# Tuning a minibinder against a PLP-dependent transferase from Atopobiaceae

Target sequence: MADARYGSGLVPGGAGAGPLPSLEALGALSREMGSERWRLCSDVAQVVASYLACHPRVARVRYPGLREDALYGRASCELVGGFGPIVCYEDAATGEWHTLDLTDETDARAVIARLG

Starting minibinder: NDEWDEMIAKMADIFLEAVSGKLSKEEYERKFDEIEEEIREEIEDEEMRERLLKLLEAYKEAVRQLKERRKQ

In silico complex, binder last:
Amino acid sequence: MADARYGSGLVPGGAGAGPLPSLEALGALSREMGSERWRLCSDVAQVVASYLACHPRVARVRYPGLREDALYGRASCELVGGFGPIVCYEDAATGEWHTLDLTDETDARAVIARLG
Amino acid sequence: NDEWDEMIAKMADIFLEAVSGKLSKEEYERKFDEIEEEIREEIEDEEMRERLLKLLEAYKEAVRQLKERRKQ
Repeated sequence: MADARYGSGLVPGGAGAGPLPSLEALGALSREMGSERWRLCSDVAQVVASYLACHPRVARVRYPGLREDALYGRASCELVGGFGPIVCYEDAATGEWHTLDLTDETDARAVIARLG
Repeated sequence: NDEWDEMIAKMADIFLEAVSGKLSKEEYERKFDEIEEEIREEIEDEEMRERLLKLLEAYKEAVRQLKERRKQ
């Protein structure tokens, strides 16, 4: 599981293969968190994911709220209020994937500062 | 790089104020236009400038899409 990047061609939404949680898991988390917390952490995650997508040391970003992410279309239909707190990105030099869990993060600038 | 960090912080703040409803459409569009001008005028490194402008467009588009989705 941890080694998969959604397979060749990066087909998003595969049965748990790849760095992002399934849309089912994100929906369950949204219901558990409640709409306000979900929206707030989703807004932070959107800011952070967009930042990483333009960062010179990042090769790829996975976040359902990015239009270029192949999961965006399904996520837009299945998730309400936002796309969740989980952002994954690949280091351009090493190819290593990292997962950011931004649950209850309220300060996007602090997150960005830590990422450098 | 202090210029990179400052521009990022400004764009992030505008995004968050826009999606939270603290700024009207006219206000956040004006703020995005102002920071675009600032990037084009003050950032001399071409690669840095291009990356900042790309990010700015991503934030503007994300604001538009999120606010449209949240009206429904």

All structures and binding effects here come from computation, not from measurement.

## 1. Gln65Asp

In the binder's third helix, Gln65 rests against the target's Arg67 and hydrogen-bonds to its Tyr72. What verdict would you give Gln65Asp?

Favourable: predicted binding goes up. Aspartate keeps the hydrogen bond and adds a salt bridge to Arg67. That charge pairing may contribute, though it need not be the whole explanation. This mutant becomes the current lead.

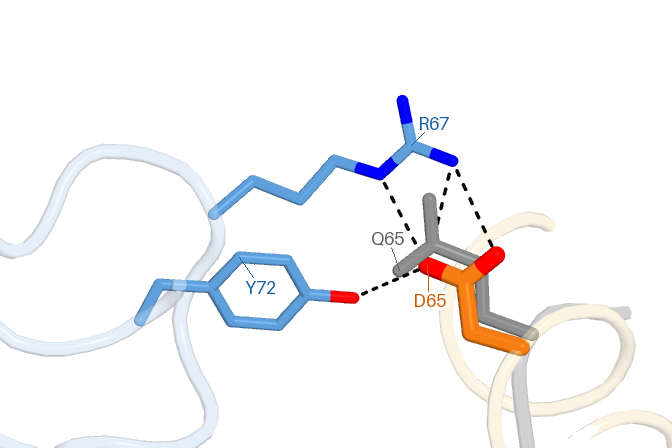
Gln65Asp beside the target's Arg67 and Tyr72, with the old side chain gray, the new one orange and target residues blue. The close-ups each come from a single predicted structure, whose polar contacts are dashed; only those that persist from model to model count as bonds in the text.

## 2. Ala12Leu/Glu61Asp

Ala12, in the binder's first helix, grazes the target's Val47, Arg109 and Ile112, while Glu61 in the third forms a salt bridge with target Arg67. Is Ala12Leu/Glu61Asp a stronger binder than the current lead, or a weaker one?

A weaker one, by prediction. Leucine presses against its neighbours and aspartate keeps the bridge, but binder residues 8, 13 and 16 lose contacts. Leucine may be crowding the first helix, although either substitution could be responsible.

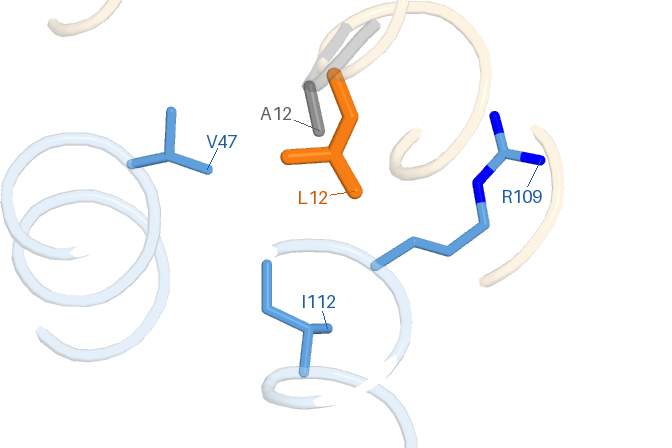
Ala12Leu with the target's Val47, Arg109 and Ile112.

## 3. Tyr59Ser/Asp65Val

The binder's Tyr59 lies against target Val47 and Ser50 and hydrogen-bonds to the Val47 backbone. Asp65 holds target Arg67 and Tyr72. Does Tyr59Ser/Asp65Val leave binding unchanged?

No, predicted binding falls sharply. Serine makes no lasting contact, and valine only brushes Tyr72. Losing a large ring that supplies both packing and a hydrogen bond is a plausible cause, but the two substitutions are not separated.

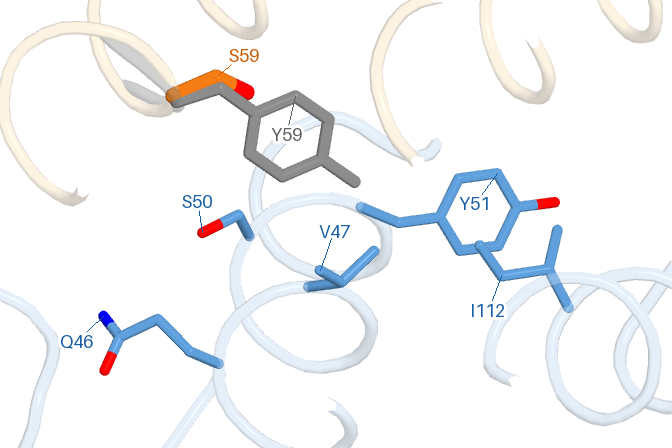
Tyr59Ser with the target's Gln46, Val47, Ser50, Tyr51 and Ile112.

## 4. Asp65Glu/Arg69Lys

Near Asp65 and its partners, the binder's Arg69 reaches a target loop, bonding to the Leu79 backbone and touching Phe83. Is complex formation favoured or disfavoured by Asp65Glu/Arg69Lys?

Neither: the prediction hardly moves. Glutamate keeps the Tyr72 hydrogen bond but loses the Arg67 bridge. Lysine bonds to the backbones of Ser76 and Leu79 and meets Val80 and Phe83. Both substitutions preserve charge, and small gains and losses may cancel. The current lead stays.

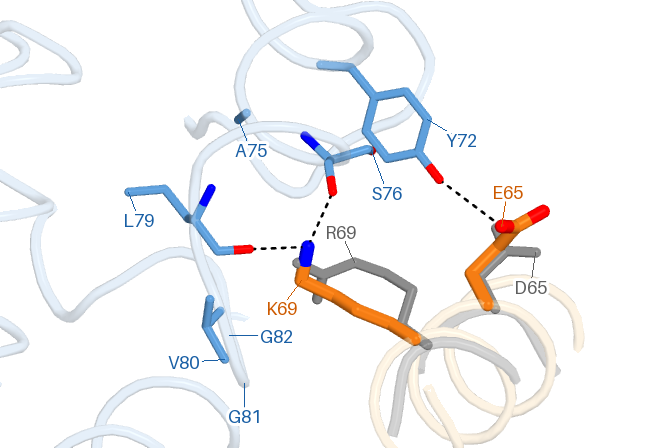
Asp65Glu/Arg69Lys with the target's Tyr72, Ser76, Leu79 and neighbouring residues.

## 5. Lys54Arg

Lys54, in the binder's third helix, leans on the target's Cys54. Is Lys54Arg likely to hurt the interaction?

No, it is expected to stay about the same. Arginine only skims target Ala53 and Cys54, suggesting that this contact matters little. The substitution is not kept.

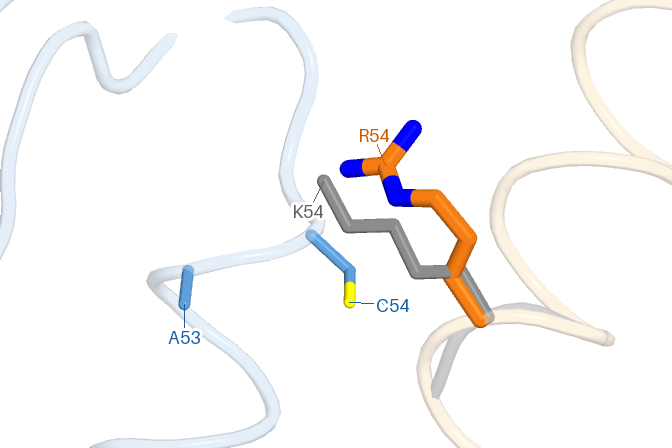
Lys54Arg beside the target's Ala53 and Cys54.

## 6. Ala12Val/Ala58Lys

The binder's Ala12 sits loosely by target Val47, Arg109 and Ile112, and its Ala58 scarcely reaches target Ser50. Ala12Val/Ala58Lys would impair recognition of the target: true?

Not true; recognition is predicted to improve. Valine fits against Val47 and Arg109. Lysine stretches along Ser50, Ala53 and Cys54 and forms a salt bridge with the target's Glu68. Both seem to fill space that alanine left empty, so neither gets sole credit. This mutant is now the current lead.

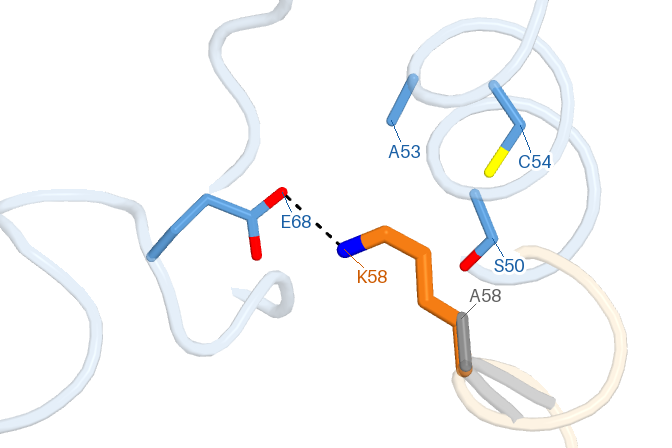
Ala58Lys with the target's Ser50, Ala53, Cys54 and Glu68.

## 7. Leu55Phe

The binder's Leu55 nestles among Ser50, Tyr51 and Cys54 on a target helix. How would you judge Leu55Phe?

Strongly unfavourable: modelled binding drops a long way. The ring touches Tyr51, Cys54 and His55 but leaves Ser50, and the binder's Trp4, Ile8 and Lys54 all lose contacts. A rigid aromatic group probably fits this spot poorly and disturbs the packing around it.

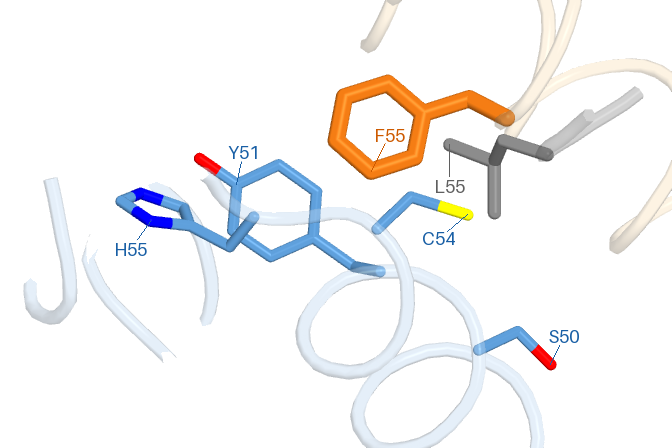
Leu55Phe against the target's Ser50, Tyr51, Cys54 and His55.

## 8. Ser20Ala

Ser20, in the binder's first helix, makes only glancing contact with target Arg39. Would Ser20Ala bind more strongly than the current lead, or more weakly?

Neither; it is computed to bind equivalently. Alanine has no persistent target contact, and the serine probably offered little to lose. The current lead is retained.

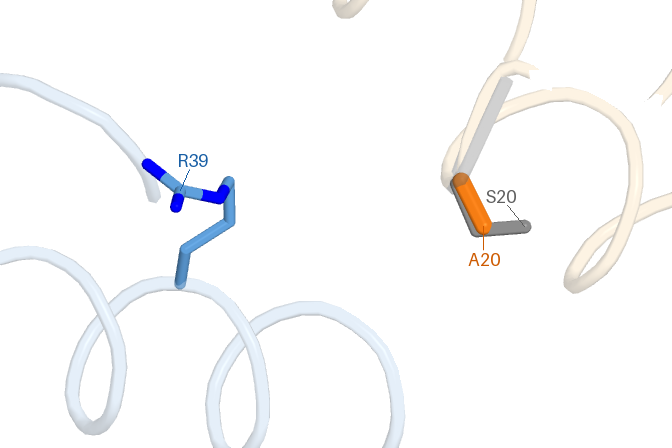
Ser20Ala near the target's Arg39.

## 9. Glu61Asp/Arg70Asn

The binder's Glu61 pairs with target Arg67. Its Arg70 forms a salt bridge with target Asp43, bonds to the Gly81 backbone and lies against the like-charged Arg39. Does binding stay the same with Glu61Asp/Arg70Asn?

No, predicted binding goes down. Aspartate touches Arg67 without a salt bridge, and asparagine keeps only a faint contact with Arg39. The shorter side chains seem to lack the reach for these polar links, though their shares of the loss are unknown.

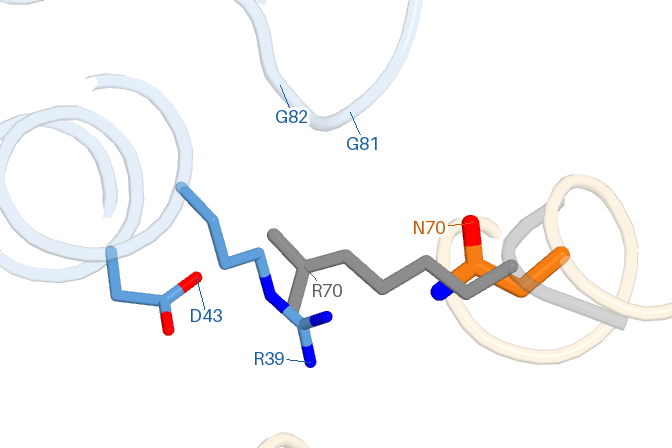
Arg70Asn with the target's Arg39, Asp43, Gly81 and Gly82.

## 10. Lys58Phe

The binder's Lys58 runs along target Ser50, Ala53 and Cys54 to a salt bridge with target Glu68. Does Lys58Phe favour or disfavour the complex?

Neither, according to the prediction. Phenylalanine covers the same residues without the salt bridge, which suggests that occupying this surface matters more than charge. Lysine stays.

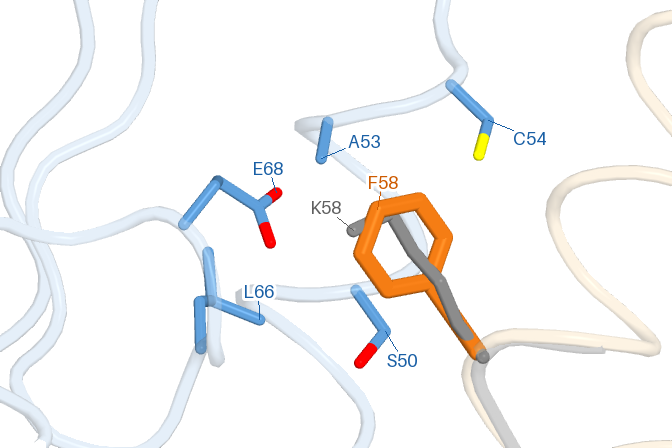
Lys58Phe with the target's Ser50, Ala53, Cys54, Leu66 and Glu68.

## 11. Leu55Phe/Arg69Met

The binder's Leu55 contacts target Ser50, Tyr51 and Cys54, and in the current lead Arg69 bonds to the backbones of target Ser76 and Leu79. Would you expect Leu55Phe/Arg69Met to hurt the interaction?

Yes, it is predicted to hurt. Phenylalanine keeps leucine's partners this time, while methionine spreads over Ser76, Leu79, Gly81, Gly82 and Phe83. The loss is milder than with Leu55Phe alone, hinting that methionine offsets some of the cost.

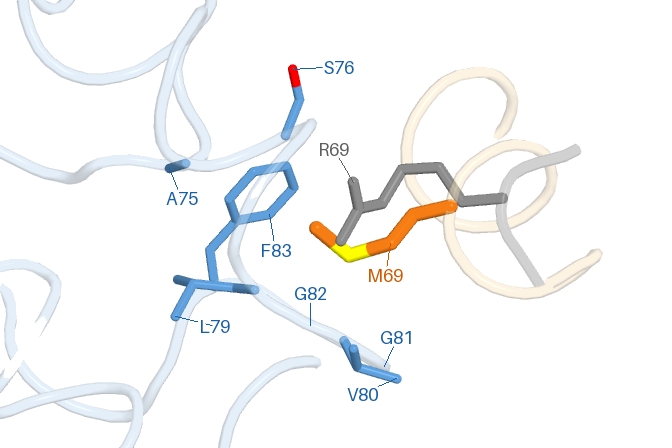
Arg69Met with the target's Ala75, Ser76 and Leu79 through Phe83.

## 12. Val12Trp/Leu16Trp

In the binder's first helix, Val12 meets target Val47 and Arg109, and Leu16 meets Asp43 and Val47. Is it true that Val12Trp/Leu16Trp would impair recognition?

True, and the predicted loss is large. Trp12 adds contact with Ala108 and a hydrogen bond to Asp107, while Trp16 shifts to Leu40. The binder's Tyr59 loses its bond to the Val47 backbone. Together, the bulky rings probably overfill this part of the interface.

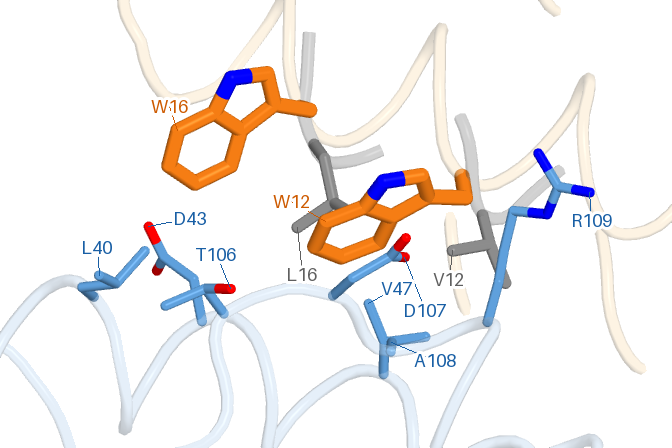
Val12Trp/Leu16Trp among target residues including Leu40, Val47, Asp107 and Arg109.

## 13. Arg51Asn

Arg51, in the binder's third helix, bonds to the backbone of target Cys54 and rests on Pro56. What is your verdict on Arg51Asn?

Neutral: computed binding is flat. Asparagine makes only light contact with either residue, while the binder's Trp4 gains a hydrogen bond to target Tyr51. That may compensate, or the arginine may simply contribute little. The substitution is dropped.

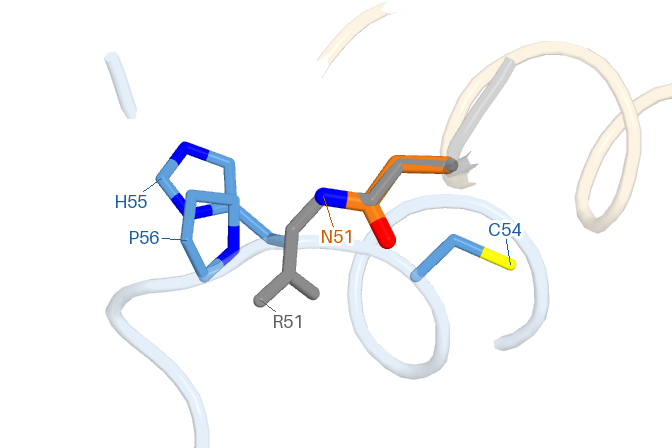
Arg51Asn beside the target's Cys54, His55 and Pro56.

## 14. Ile8Val/Asp65Pro

The binder's Ile8 sits against target Tyr51 and Ile112, and Asp65 engages target Arg67 and Tyr72. Which better describes Ile8Val/Asp65Pro: stronger than the current lead, or weaker?

Neither; the prediction puts them about level. Valine keeps isoleucine's contacts, while proline gives up both the salt bridge and the hydrogen bond. The binder's Glu61 gains a backbone hydrogen bond with Arg67, but the contacts do not fully explain this tolerance, especially as proline tends to strain helices. The current lead stays.

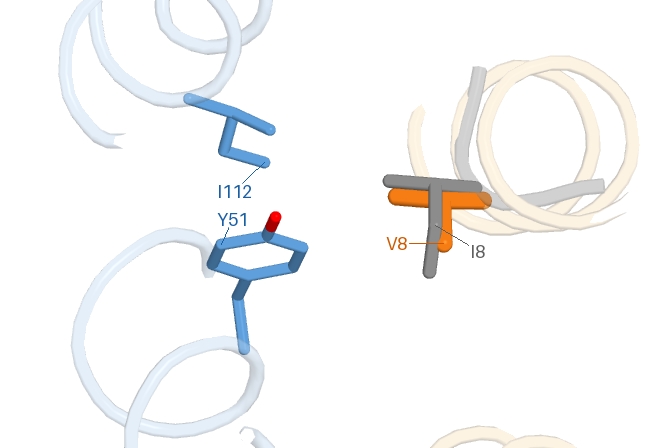
Ile8Val with the target's Tyr51 and Ile112.

## 15. Glu68Arg/Arg69Met

The binder's own Glu68 has no stable target contact, and its neighbour Arg69 bonds to the backbones of target Ser76 and Leu79. Is binding unchanged by Glu68Arg/Arg69Met?

No, predicted binding rises. Arg68 hydrogen-bonds to Tyr72 despite sitting near the target's positive Arg67. Methionine settles against Leu79, Gly82 and Phe83, and the binder's Arg70 gains a bond to the Arg39 backbone. A flexible nonpolar chain may suit this hydrophobic loop, as mutant 11 hinted, but Arg68 could also contribute. Both substitutions enter the current lead.

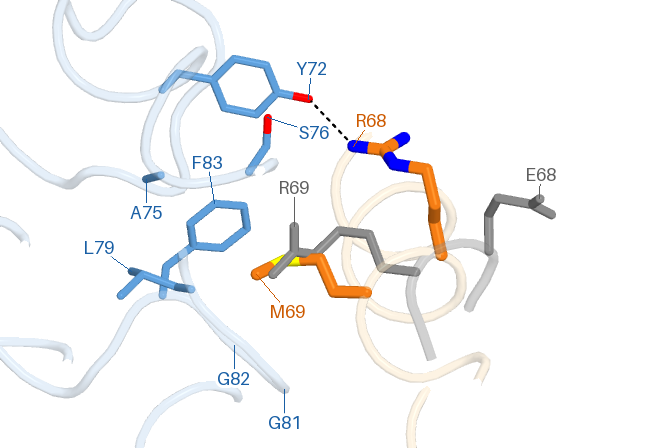
Glu68Arg/Arg69Met with target residues including Tyr72, Leu79, Gly82 and Phe83.

## 16. Leu55Ala/Met69Phe

The binder's Leu55 fills the space by target Ser50, Tyr51 and Cys54, while Met69 lies on Leu79, Gly82 and Phe83. Is the complex favoured or disfavoured by Leu55Ala/Met69Phe?

Disfavoured, in the prediction. Phenylalanine covers more of the loop, but alanine reaches only Cys54, and the binder's Lys58 loses Ser50 and Ala53. A gap at position 55 is a likely cause, though the ring at 69 cannot be ruled out.

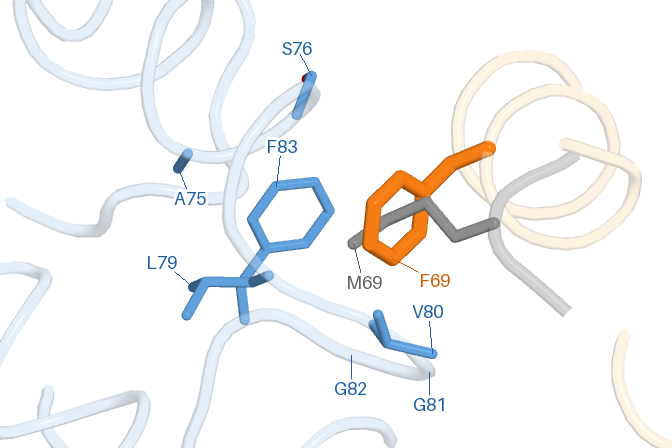
Met69Phe with the target's Ala75, Ser76 and Leu79 through Phe83.

## What this target wants

The best design is mutant 15, which carries Ala12Val/Ala58Lys/Gln65Asp/Glu68Arg/Arg69Met and is predicted to bind far better than the starting minibinder.

Final sequence: NDEWDEMIAKMVDIFLEAVSGKLSKEEYERKFDEIEEEIREEIEDEEMRERLLKLLEKYKEAVRDLKRMRKQ

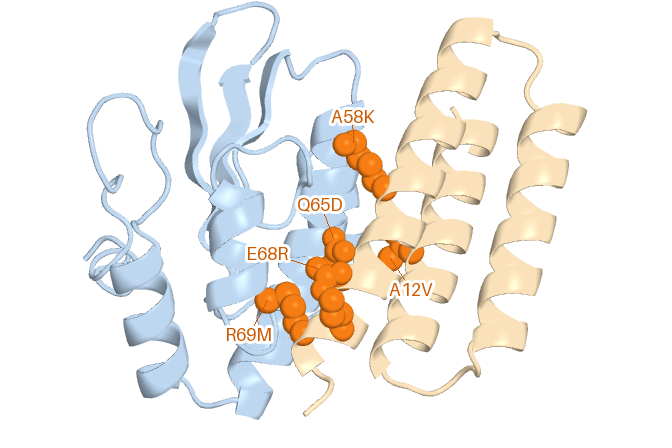
The final complex, with the target pale blue, the binder pale orange and side chains that differ from the start as orange spheres.

The predictions favour close, uncrowded packing on the target helix running from Val47 to Cys54. That means leucine at binder position 55, tyrosine at 59 and a modest valine at 12. Position 58 seems to need enough bulk to cover the surface, with lysine and phenylalanine faring alike.

Farther along the binder's third helix, they favour aspartate at 65 over the original glutamine, though its salt bridge appears dispensable. They also favour arginine at 68, facing target Tyr72, together with methionine at 69 on the Leu79 to Phe83 loop. Glu61 and Arg70 are best left long and charged, facing target Arg67 and Asp43. Positions 20, 51 and 54 tolerate the substitutions tried.

The clearest thing to avoid is phenylalanine at 55. Paired tryptophans at 12 and 16 also fare badly in the predictions, and mutants that shrink 55 or 59 lose ground, even when a partner substitution adds contacts elsewhere.